Design review of a minibinder for Entamoeba proteasome assembly chaperone 3

The target is proteasome assembly chaperone 3 from Entamoeba, possibly a single domain of the protein. The site is a face of beta strands with exposed hydrophobic side chains, bordered by loops and polar or charged residues.

Target sequence: MEVKYQQIKHLNKKYLIQMIILEKEIIVVIQYKNSNELNGLSLSQKTVEQLPSTTQLYGDVLDSESQSLSQLFSMKLKKRVTVSCNVTFDMFDDSKAFVSSQILQFLS

Starting binder, 65 residues: NEFENIIKSIFEIWKSSVIHVPKSERDKIEKGVRSIAERIEEEADEEDKKIVEEALEEFIEVLKQ

This is the structural model for those sequences.
Amino acid sequence: MEVKYQQIKHLNKKYLIQMIILEKEIIVVIQYKNSNELNGLSLSQKTVEQLPSTTQLYGDVLDSESQSLSQLFSMKLKKRVTVSCNVTFDMFDDSKAFVSSQILQFLS
Amino acid sequence: NEFENIIKSIFEIWKSSVIHVPKSERDKIEKGVRSIAERIEEEADEEDKKIVEEALEEFIEVLKQ
């Protein structure tokens, strides 16, 4: 078991990434640094096993960042990935692509 | 202790969010979070297990309010 803590700065926003790396799965928690605001909490889980599905534990059905990131990370890392994403990415900039690629680099 | 700081930080985020969840959704969240905690504990030493168990117990206490 390994734990990682990482700060990411992009487009004047600071992200805090907390990661727990287990033998068969990874847990990723994403938030704004020093944010006490709740932007919705989504817990999504993706597996690469026979019945791959995403289970949302909590969060707005219209807020799919945890779900999409867990699917992306699970496919790239070939592991079960649980994502708790507590930020909203702007669809008109590259923030989601940048943050997700940085997380994948931390995890490779 | 980096593990302790990370576990406490994660559970604090989840605790602050769960108080807004309707009671009908809380059983699913409890089951999911207990499952996550169990999987972490399977790979943890005895000191780290106690950290996870304490954080989990505090989370469940808030969830049941």

All structures and binding effects here are computed, and none has been measured.

At the start, the binder's first helix places Phe3 on target Met1 and Val3, and Ile10 on target Gln18, Ile20 and Val29. Its second helix runs from target Tyr58, across target Ile27, to the turn at target Leu22 to Glu25. Each variant is built on and compared with the current lead, the best design so far.

1. I13L is predicted to boost binding and becomes the current lead. In the first helix, Leu13 keeps the contact Ile13 has with target Gln31 and also reaches target Asn86. Moving the side chain's branch away from the backbone may improve the fit, and leucine generally suits a helix better.

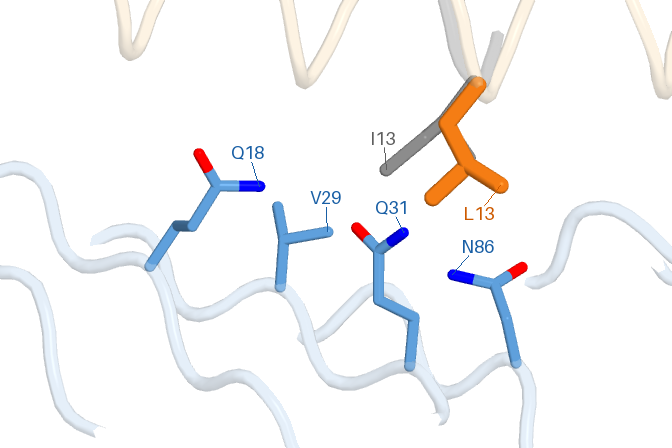
I13L near target Gln18, Val29, Gln31 and Asn86, with the old side chain gray, the new one orange and target residues blue. Each close-up shows one of several predicted models, with close polar atoms joined by dashes; a bond that most other predictions lack is treated as absent in the text.

2. S9A+S17A+R39N is expected to be a much weaker binder. In the second helix, Asn39 hydrogen bonds to target Glu25, replacing arginine's salt bridge there and its hydrogen bond to target Gln45. Ala9 cannot keep serine's bond to target Gln18, while Ala17 settles against target Leu38. The polar losses probably outweigh the new packing.

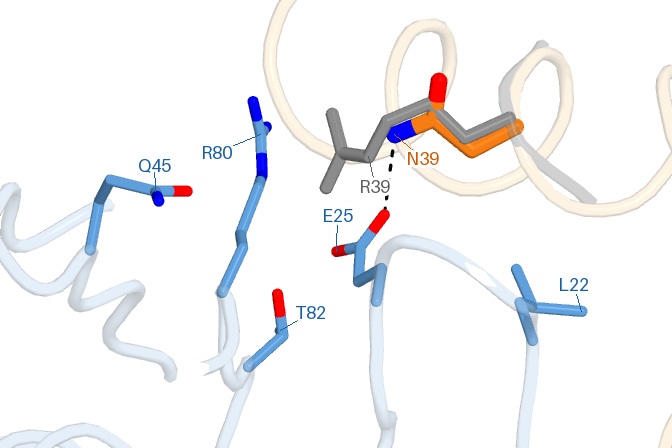
R39N beside target Glu25, Gln45 and Arg80.

3. L13T+S17M+E43I is predicted to diminish binding sharply. No reliable bound arrangement emerges, so the new contacts are unknown. The variant removes both the leucine against target Gln31 and the glutamate bonded to the backbone of target Glu23, and either could matter.

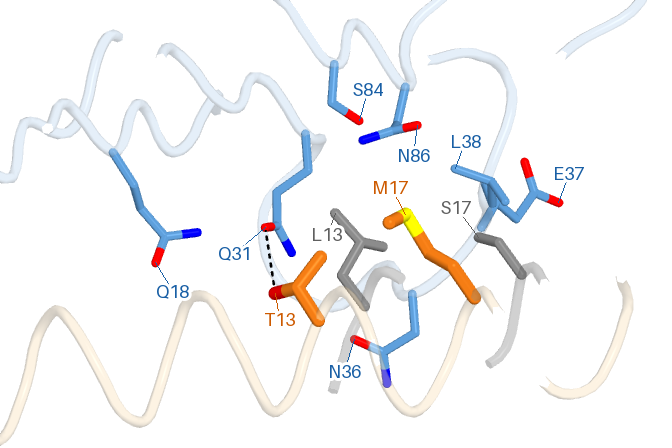
S17M and L13T near target Gln31, Leu38 and Asn86.

4. E2V+K28I+I40Y also gives a much weaker predicted binder, whose position on the target is uncertain. Isoleucine cannot reproduce the bond from Lys28 to the backbone of target Gln56, and tyrosine may be too bulky where Ile40 meets target Ile27.

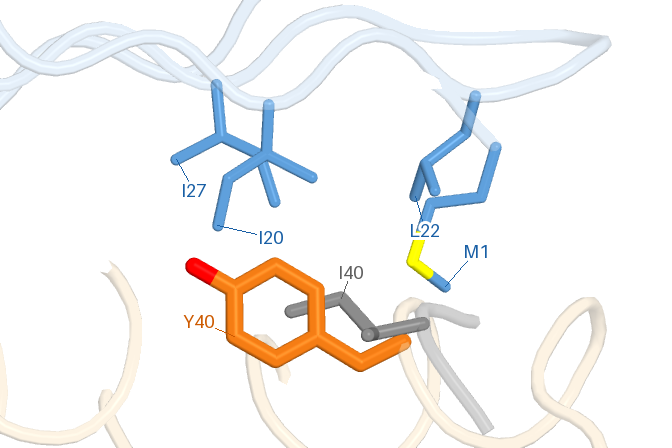
I40Y among target Met1, Ile20, Leu22 and Ile27.

5. With F3I+I10L+R39K, predicted binding diminishes greatly. Lys39 retains the salt bridge to target Glu25 but lacks the bond to target Gln45, and Leu10 loses target Gln18. Ile3 keeps phenylalanine's partners. Binder Trp14 and Lys28 also lose hydrogen bonds, suggesting that these conservative substitutions together shift the fit.

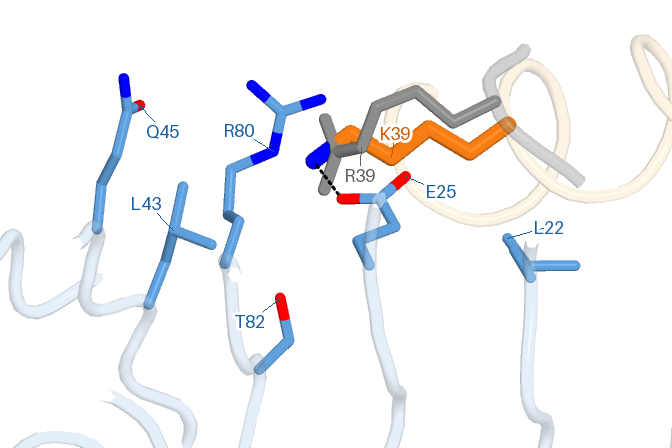
R39K with target Glu25, Gln45 and Arg80.

6. K28R+I29L+A44L is expected to be a stronger binder, and all three substitutions carry forward. In the second helix, Arg28 bonds to target Gln56 and, unlike lysine, also bonds to the backbone of target Gly59 and lies against target Tyr58. Its flat guanidinium group suits this mix of ring and hydrogen bond acceptors. Leu29 adds target Leu38 to the existing Tyr58 contact, while loop residue Leu44 only grazes the target. Binder Ile6 gains packing and Trp14 loses target Ser84, so the gain cannot be assigned to one change.

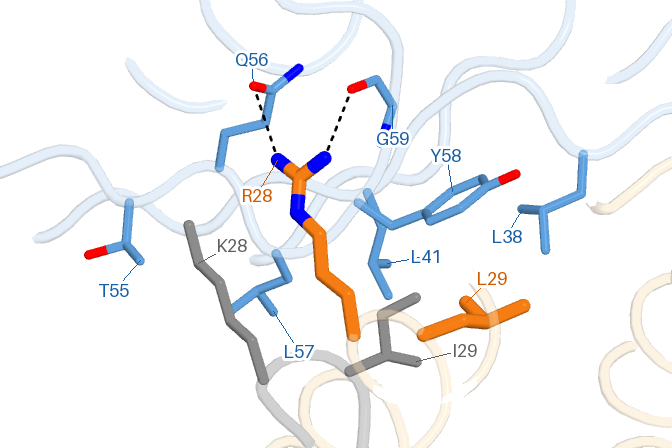
K28R and I29L beside target Leu38, Gln56, Tyr58 and Gly59.

7. G32A leaves predicted binding about the same and is not kept. The added methyl in the second helix reaches target Leu57, but Arg28 loses its bond to target Gln56 and Val21 leaves target Tyr58. These effects may cancel.

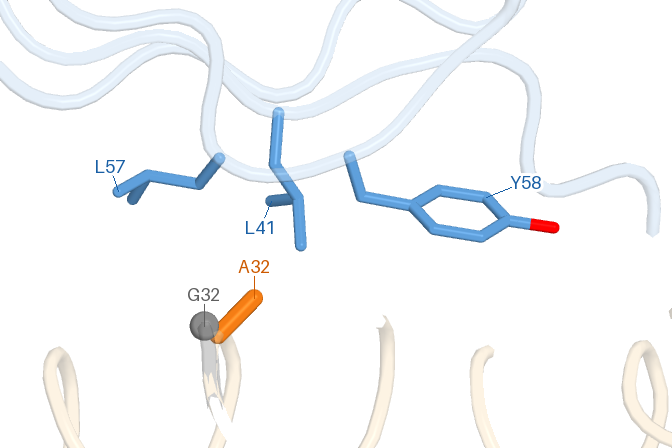
G32A near target Leu41, Leu57 and Tyr58.

8. S17A+H20L+R28K is predicted to diminish binding. Lys28 loses arginine's hydrogen bonds and its packing against target Tyr58. Ala17 keeps serine's partners and Leu20 gives up only a faint contact with target Asn36, so position 28 is the likeliest cause, though it is not isolated.

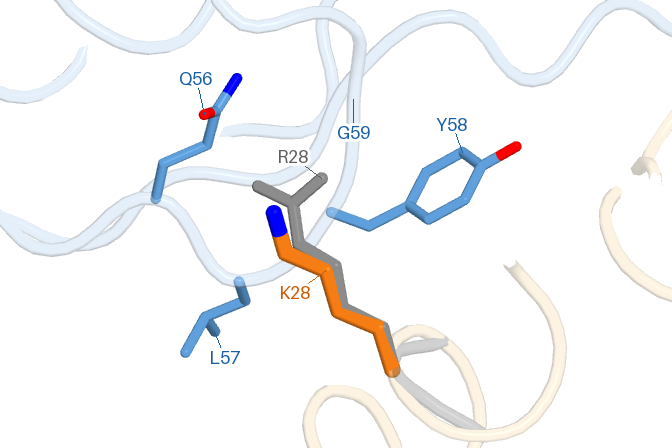
R28K alongside target Gln56, Leu57, Tyr58 and Gly59.

9. F3Y+P22F+R39W is expected to be a far weaker binder. Trp39 touches the same target residues as arginine but cannot pair with the charge of target Glu25. Tyr3 trades target Ile20 for Val3, and Phe22, in a binder loop, finds no lasting partner. The added aromatic bulk appears to offer little in return.

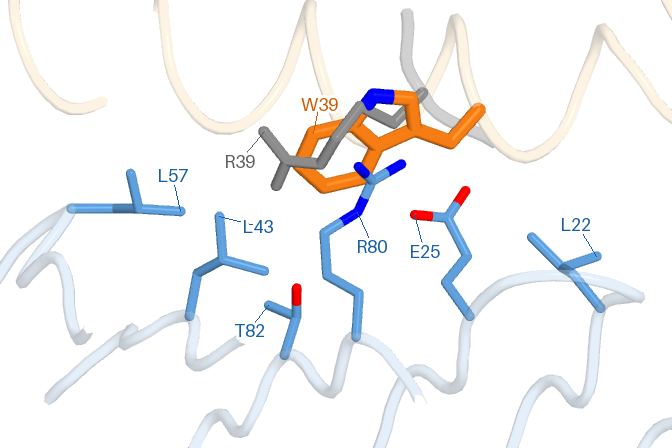
R39W against target Glu25, Leu43 and Arg80.

10. For R28F+L29Y+I36P, the prediction is greatly diminished binding, with no dependable placement on the target. Proline probably disrupts the second helix where Ile36 meets target Leu41, Leu57 and Thr82, and phenylalanine cannot supply the hydrogen bonds of Arg28.

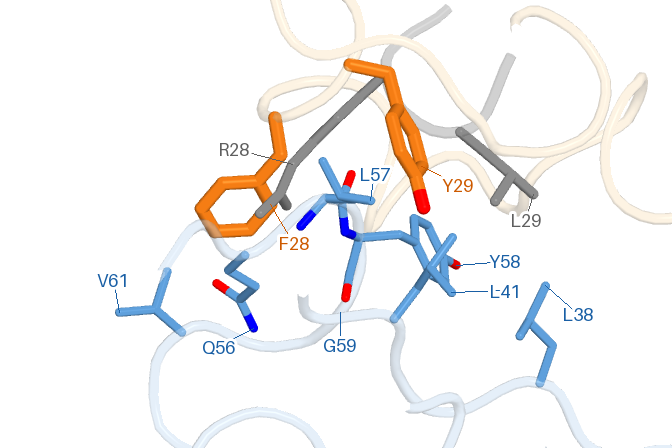
R28F and L29Y, laid onto the earlier design's pose, near target Leu38, Gln56 and Tyr58.

11. S17A+I36L+D48N is predicted to boost binding and becomes the current lead. The contacts do not readily explain this. Ala17 stays against target Glu37 and Leu38, Leu36 keeps only target Thr82 of isoleucine's partners, and Asn48 in the third helix hardly reaches the target. Binder Glu43 does gain contact with target Glu25, and the helical preference of alanine and leucine may help.

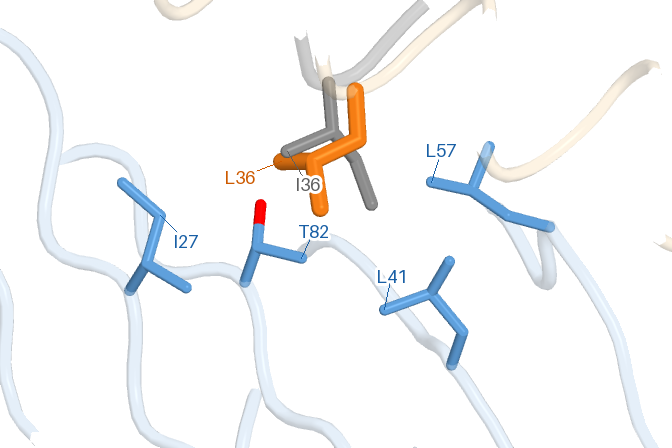
I36L among target Ile27, Leu41, Leu57 and Thr82.

12. I6V is expected to bind about equally well, and the current lead stands. The shorter side chain in the first helix keeps target Val3 and Ile20 but loses target Gln18 and Met19, suggesting that the extra reach adds little.

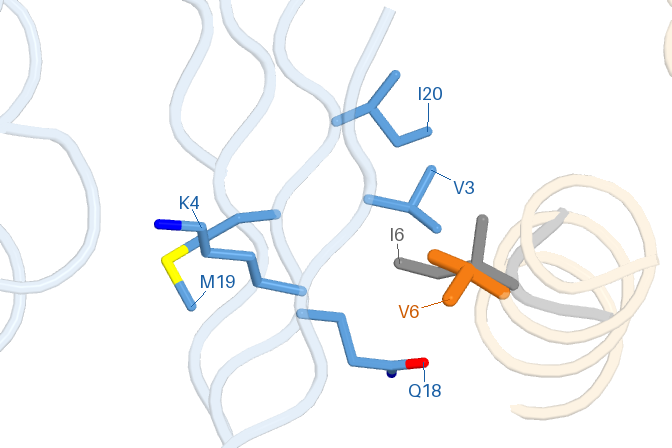
I6V near target Val3, Gln18, Met19 and Ile20.

13. H20M+V21F+E43I is predicted to diminish binding substantially. Glu43, at the end of the second helix, hydrogen bonds to the backbone of target Glu23, Lys24 and Glu25, which isoleucine's side chain cannot do. The bonds from His20 and Ser16 to target Asn36 also disappear. New packing of Phe21 against target Leu38 and Tyr58 apparently cannot compensate.

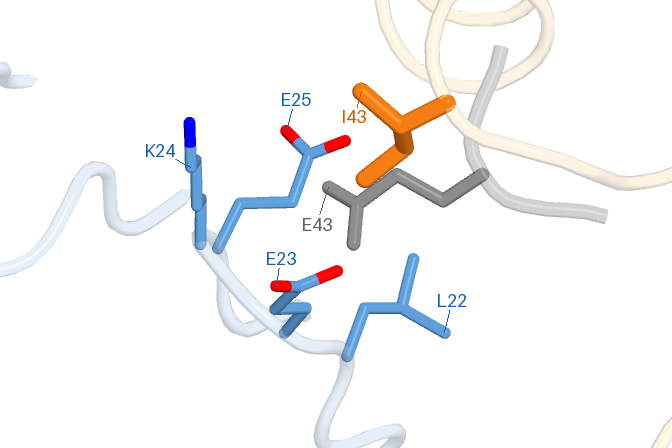
E43I beside target Leu22, Glu23, Lys24 and Glu25.

14. A17L+H20N+L36A yields a far weaker predicted binder. Leu17 keeps target Leu38 but loses Glu37, Asn20 misses histidine's bond to target Asn36, and Ala36 no longer reaches target Thr82. Both contacting helices seem to lose support.

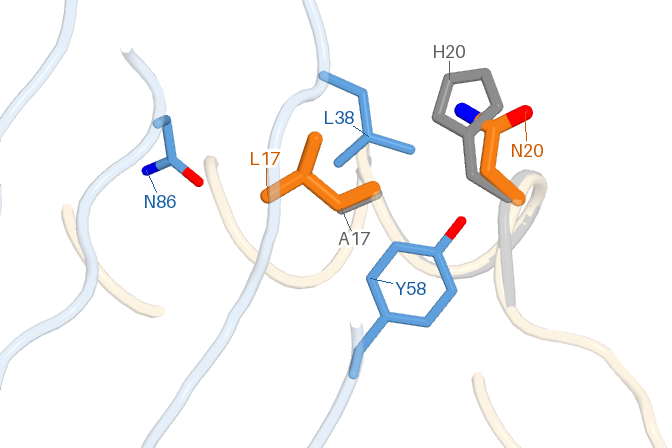
A17L and H20N near target Leu38, Tyr58 and Asn86, with the old binder laid onto the new pose.

15. I6T+L13H+D45S has little predicted effect and is not adopted. His13 keeps leucine's packing and adds hydrogen bonds to target Gln31 and the backbone of target Ser35 and Glu37. Thr6 retains only target Ile20, and Ser45 stays off the interface. A gain at position 13 may offset a loss at position 6.

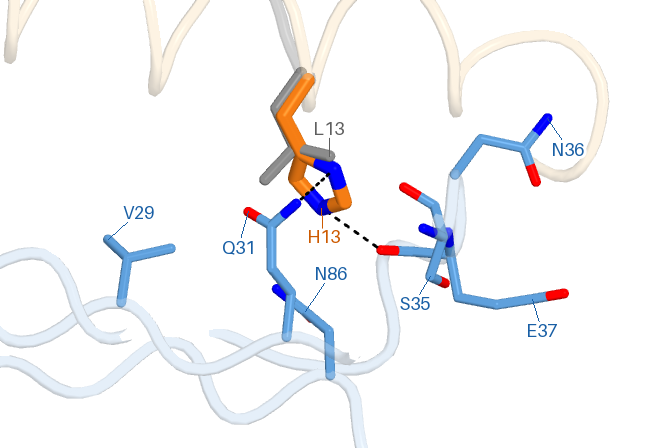
L13H with target Gln31, Ser35, Asn36 and Glu37.

16. I6V+R39E+E43D is expected to be a much weaker binder. Glu39 gains a salt bridge to target Arg80 but sits near the like charge of target Glu25, while the shorter Asp43 loses glutamate's backbone hydrogen bonds. Since I6V alone is neutral, the acidic substitutions are probably responsible.

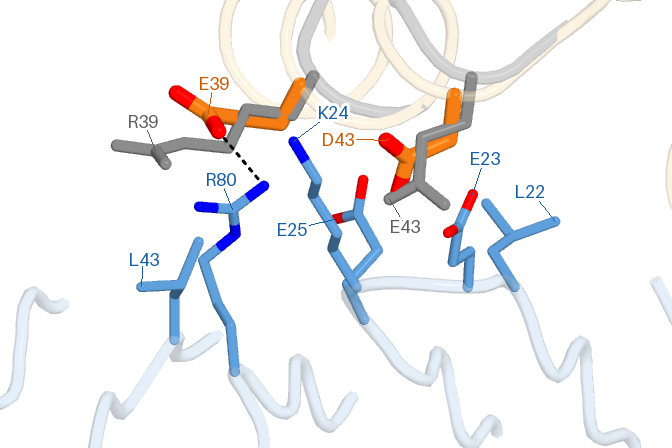
E43D and R39E near target Glu23, Lys24, Glu25 and Arg80.

17. G32A, now on the newer lead, again leaves predicted binding essentially unchanged, so glycine stays. Ala32 meets target Leu57, perhaps balancing the lost contacts of Arg39 with target Leu43 and of Glu43 with target Glu25.

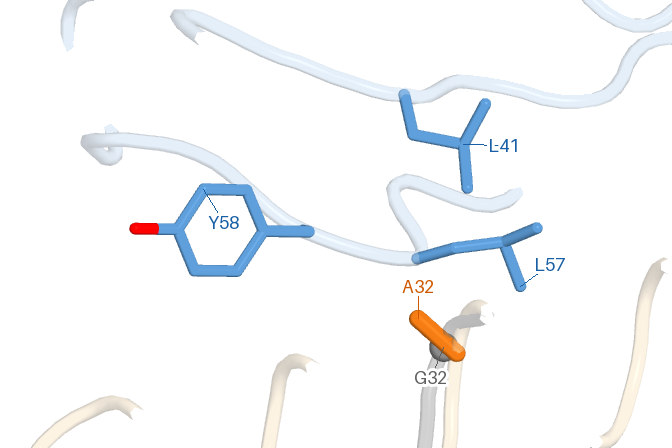
G32A beside target Leu41, Leu57 and Tyr58.

18. L44W is predicted to diminish binding severely. Where leucine only skims the surface, tryptophan presses against target Met1, Glu2 and Leu22. However, binder Phe3 loses target Met1 and Ile20, and Ile6 loses target Met19. The large ring may gain its contacts by displacing the first helix.

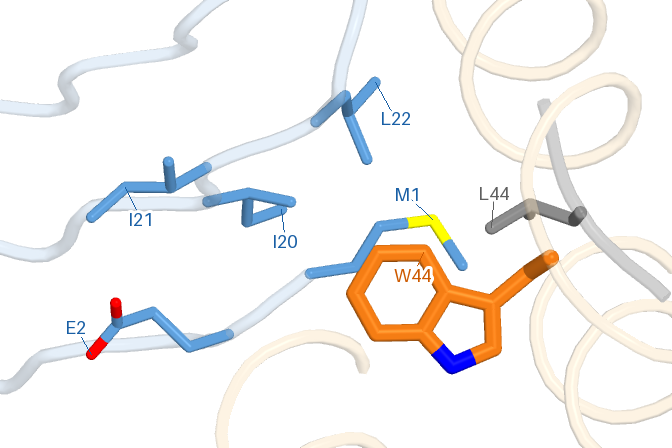
L44W near target Met1, Glu2 and Leu22.

19. A17P+R28L+E43D is expected to be a far weaker binder. Leu28 loses the bond to the backbone of target Gly59, and Asp43 again fails to bond to the target's turn. Pro17 keeps alanine's partners but may distort the first helix, where Ile6 and Ile10 both lose target Gln18.

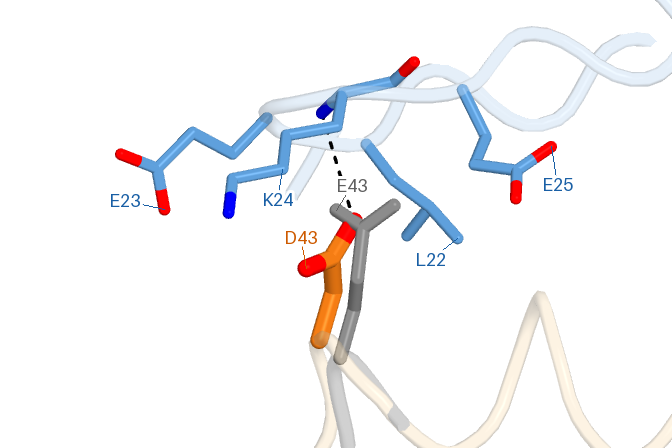
E43D alongside target Leu22, Glu23, Lys24 and Glu25.

The best design is variant 11, which carries I13L+S17A+K28R+I29L+I36L+A44L+D48N. It is predicted to be a much stronger binder than the start, with a confidently modelled interface.

Final sequence: NEFENIIKSIFELWKSAVIHVPKSERDRLEKGVRSLAERIEEELDEENKKIVEEALEEFIEVLKQ

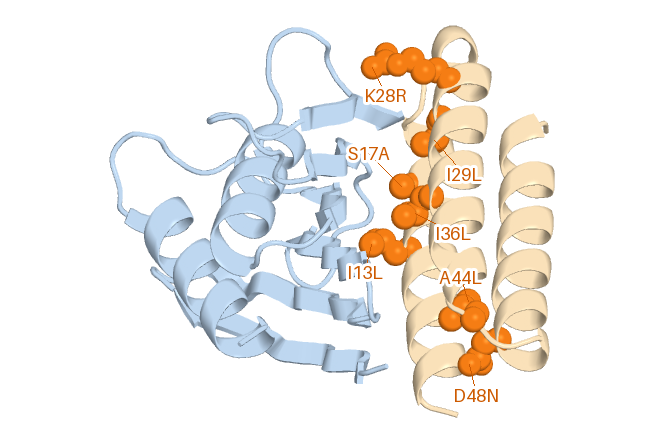
The final complex, with the target pale blue, the binder pale orange and side chains that differ from the start as orange spheres.

The predictions favor two helices that lay hydrophobic side chains across the target's strands. Binder Phe3, Ile6 and Ile10 cover the area around target Val3, Ile20 and Val29, with valine tolerated at position 6. Binder Leu29, Leu36 and Ile40 meet target Tyr58, Thr82 and Ile27, respectively, and a small Ala17 fits against target Leu38. Leucine at position 13 is the only improvement isolated by a single substitution.

At the edges, the predictions favor polar side chains long enough to reach their partners: Arg28 at the backbone of target Gly59, His20 at target Asn36, Arg39 beside target Glu25, and Glu43 at the backbone of target Glu23 to Glu25. Every variant replacing one of these fares worse, although always with other substitutions present. The predictions argue against shortening these side chains or making them hydrophobic, against proline in the contacting helices, and against tryptophan at position 44, where new contacts come at the expense of existing ones.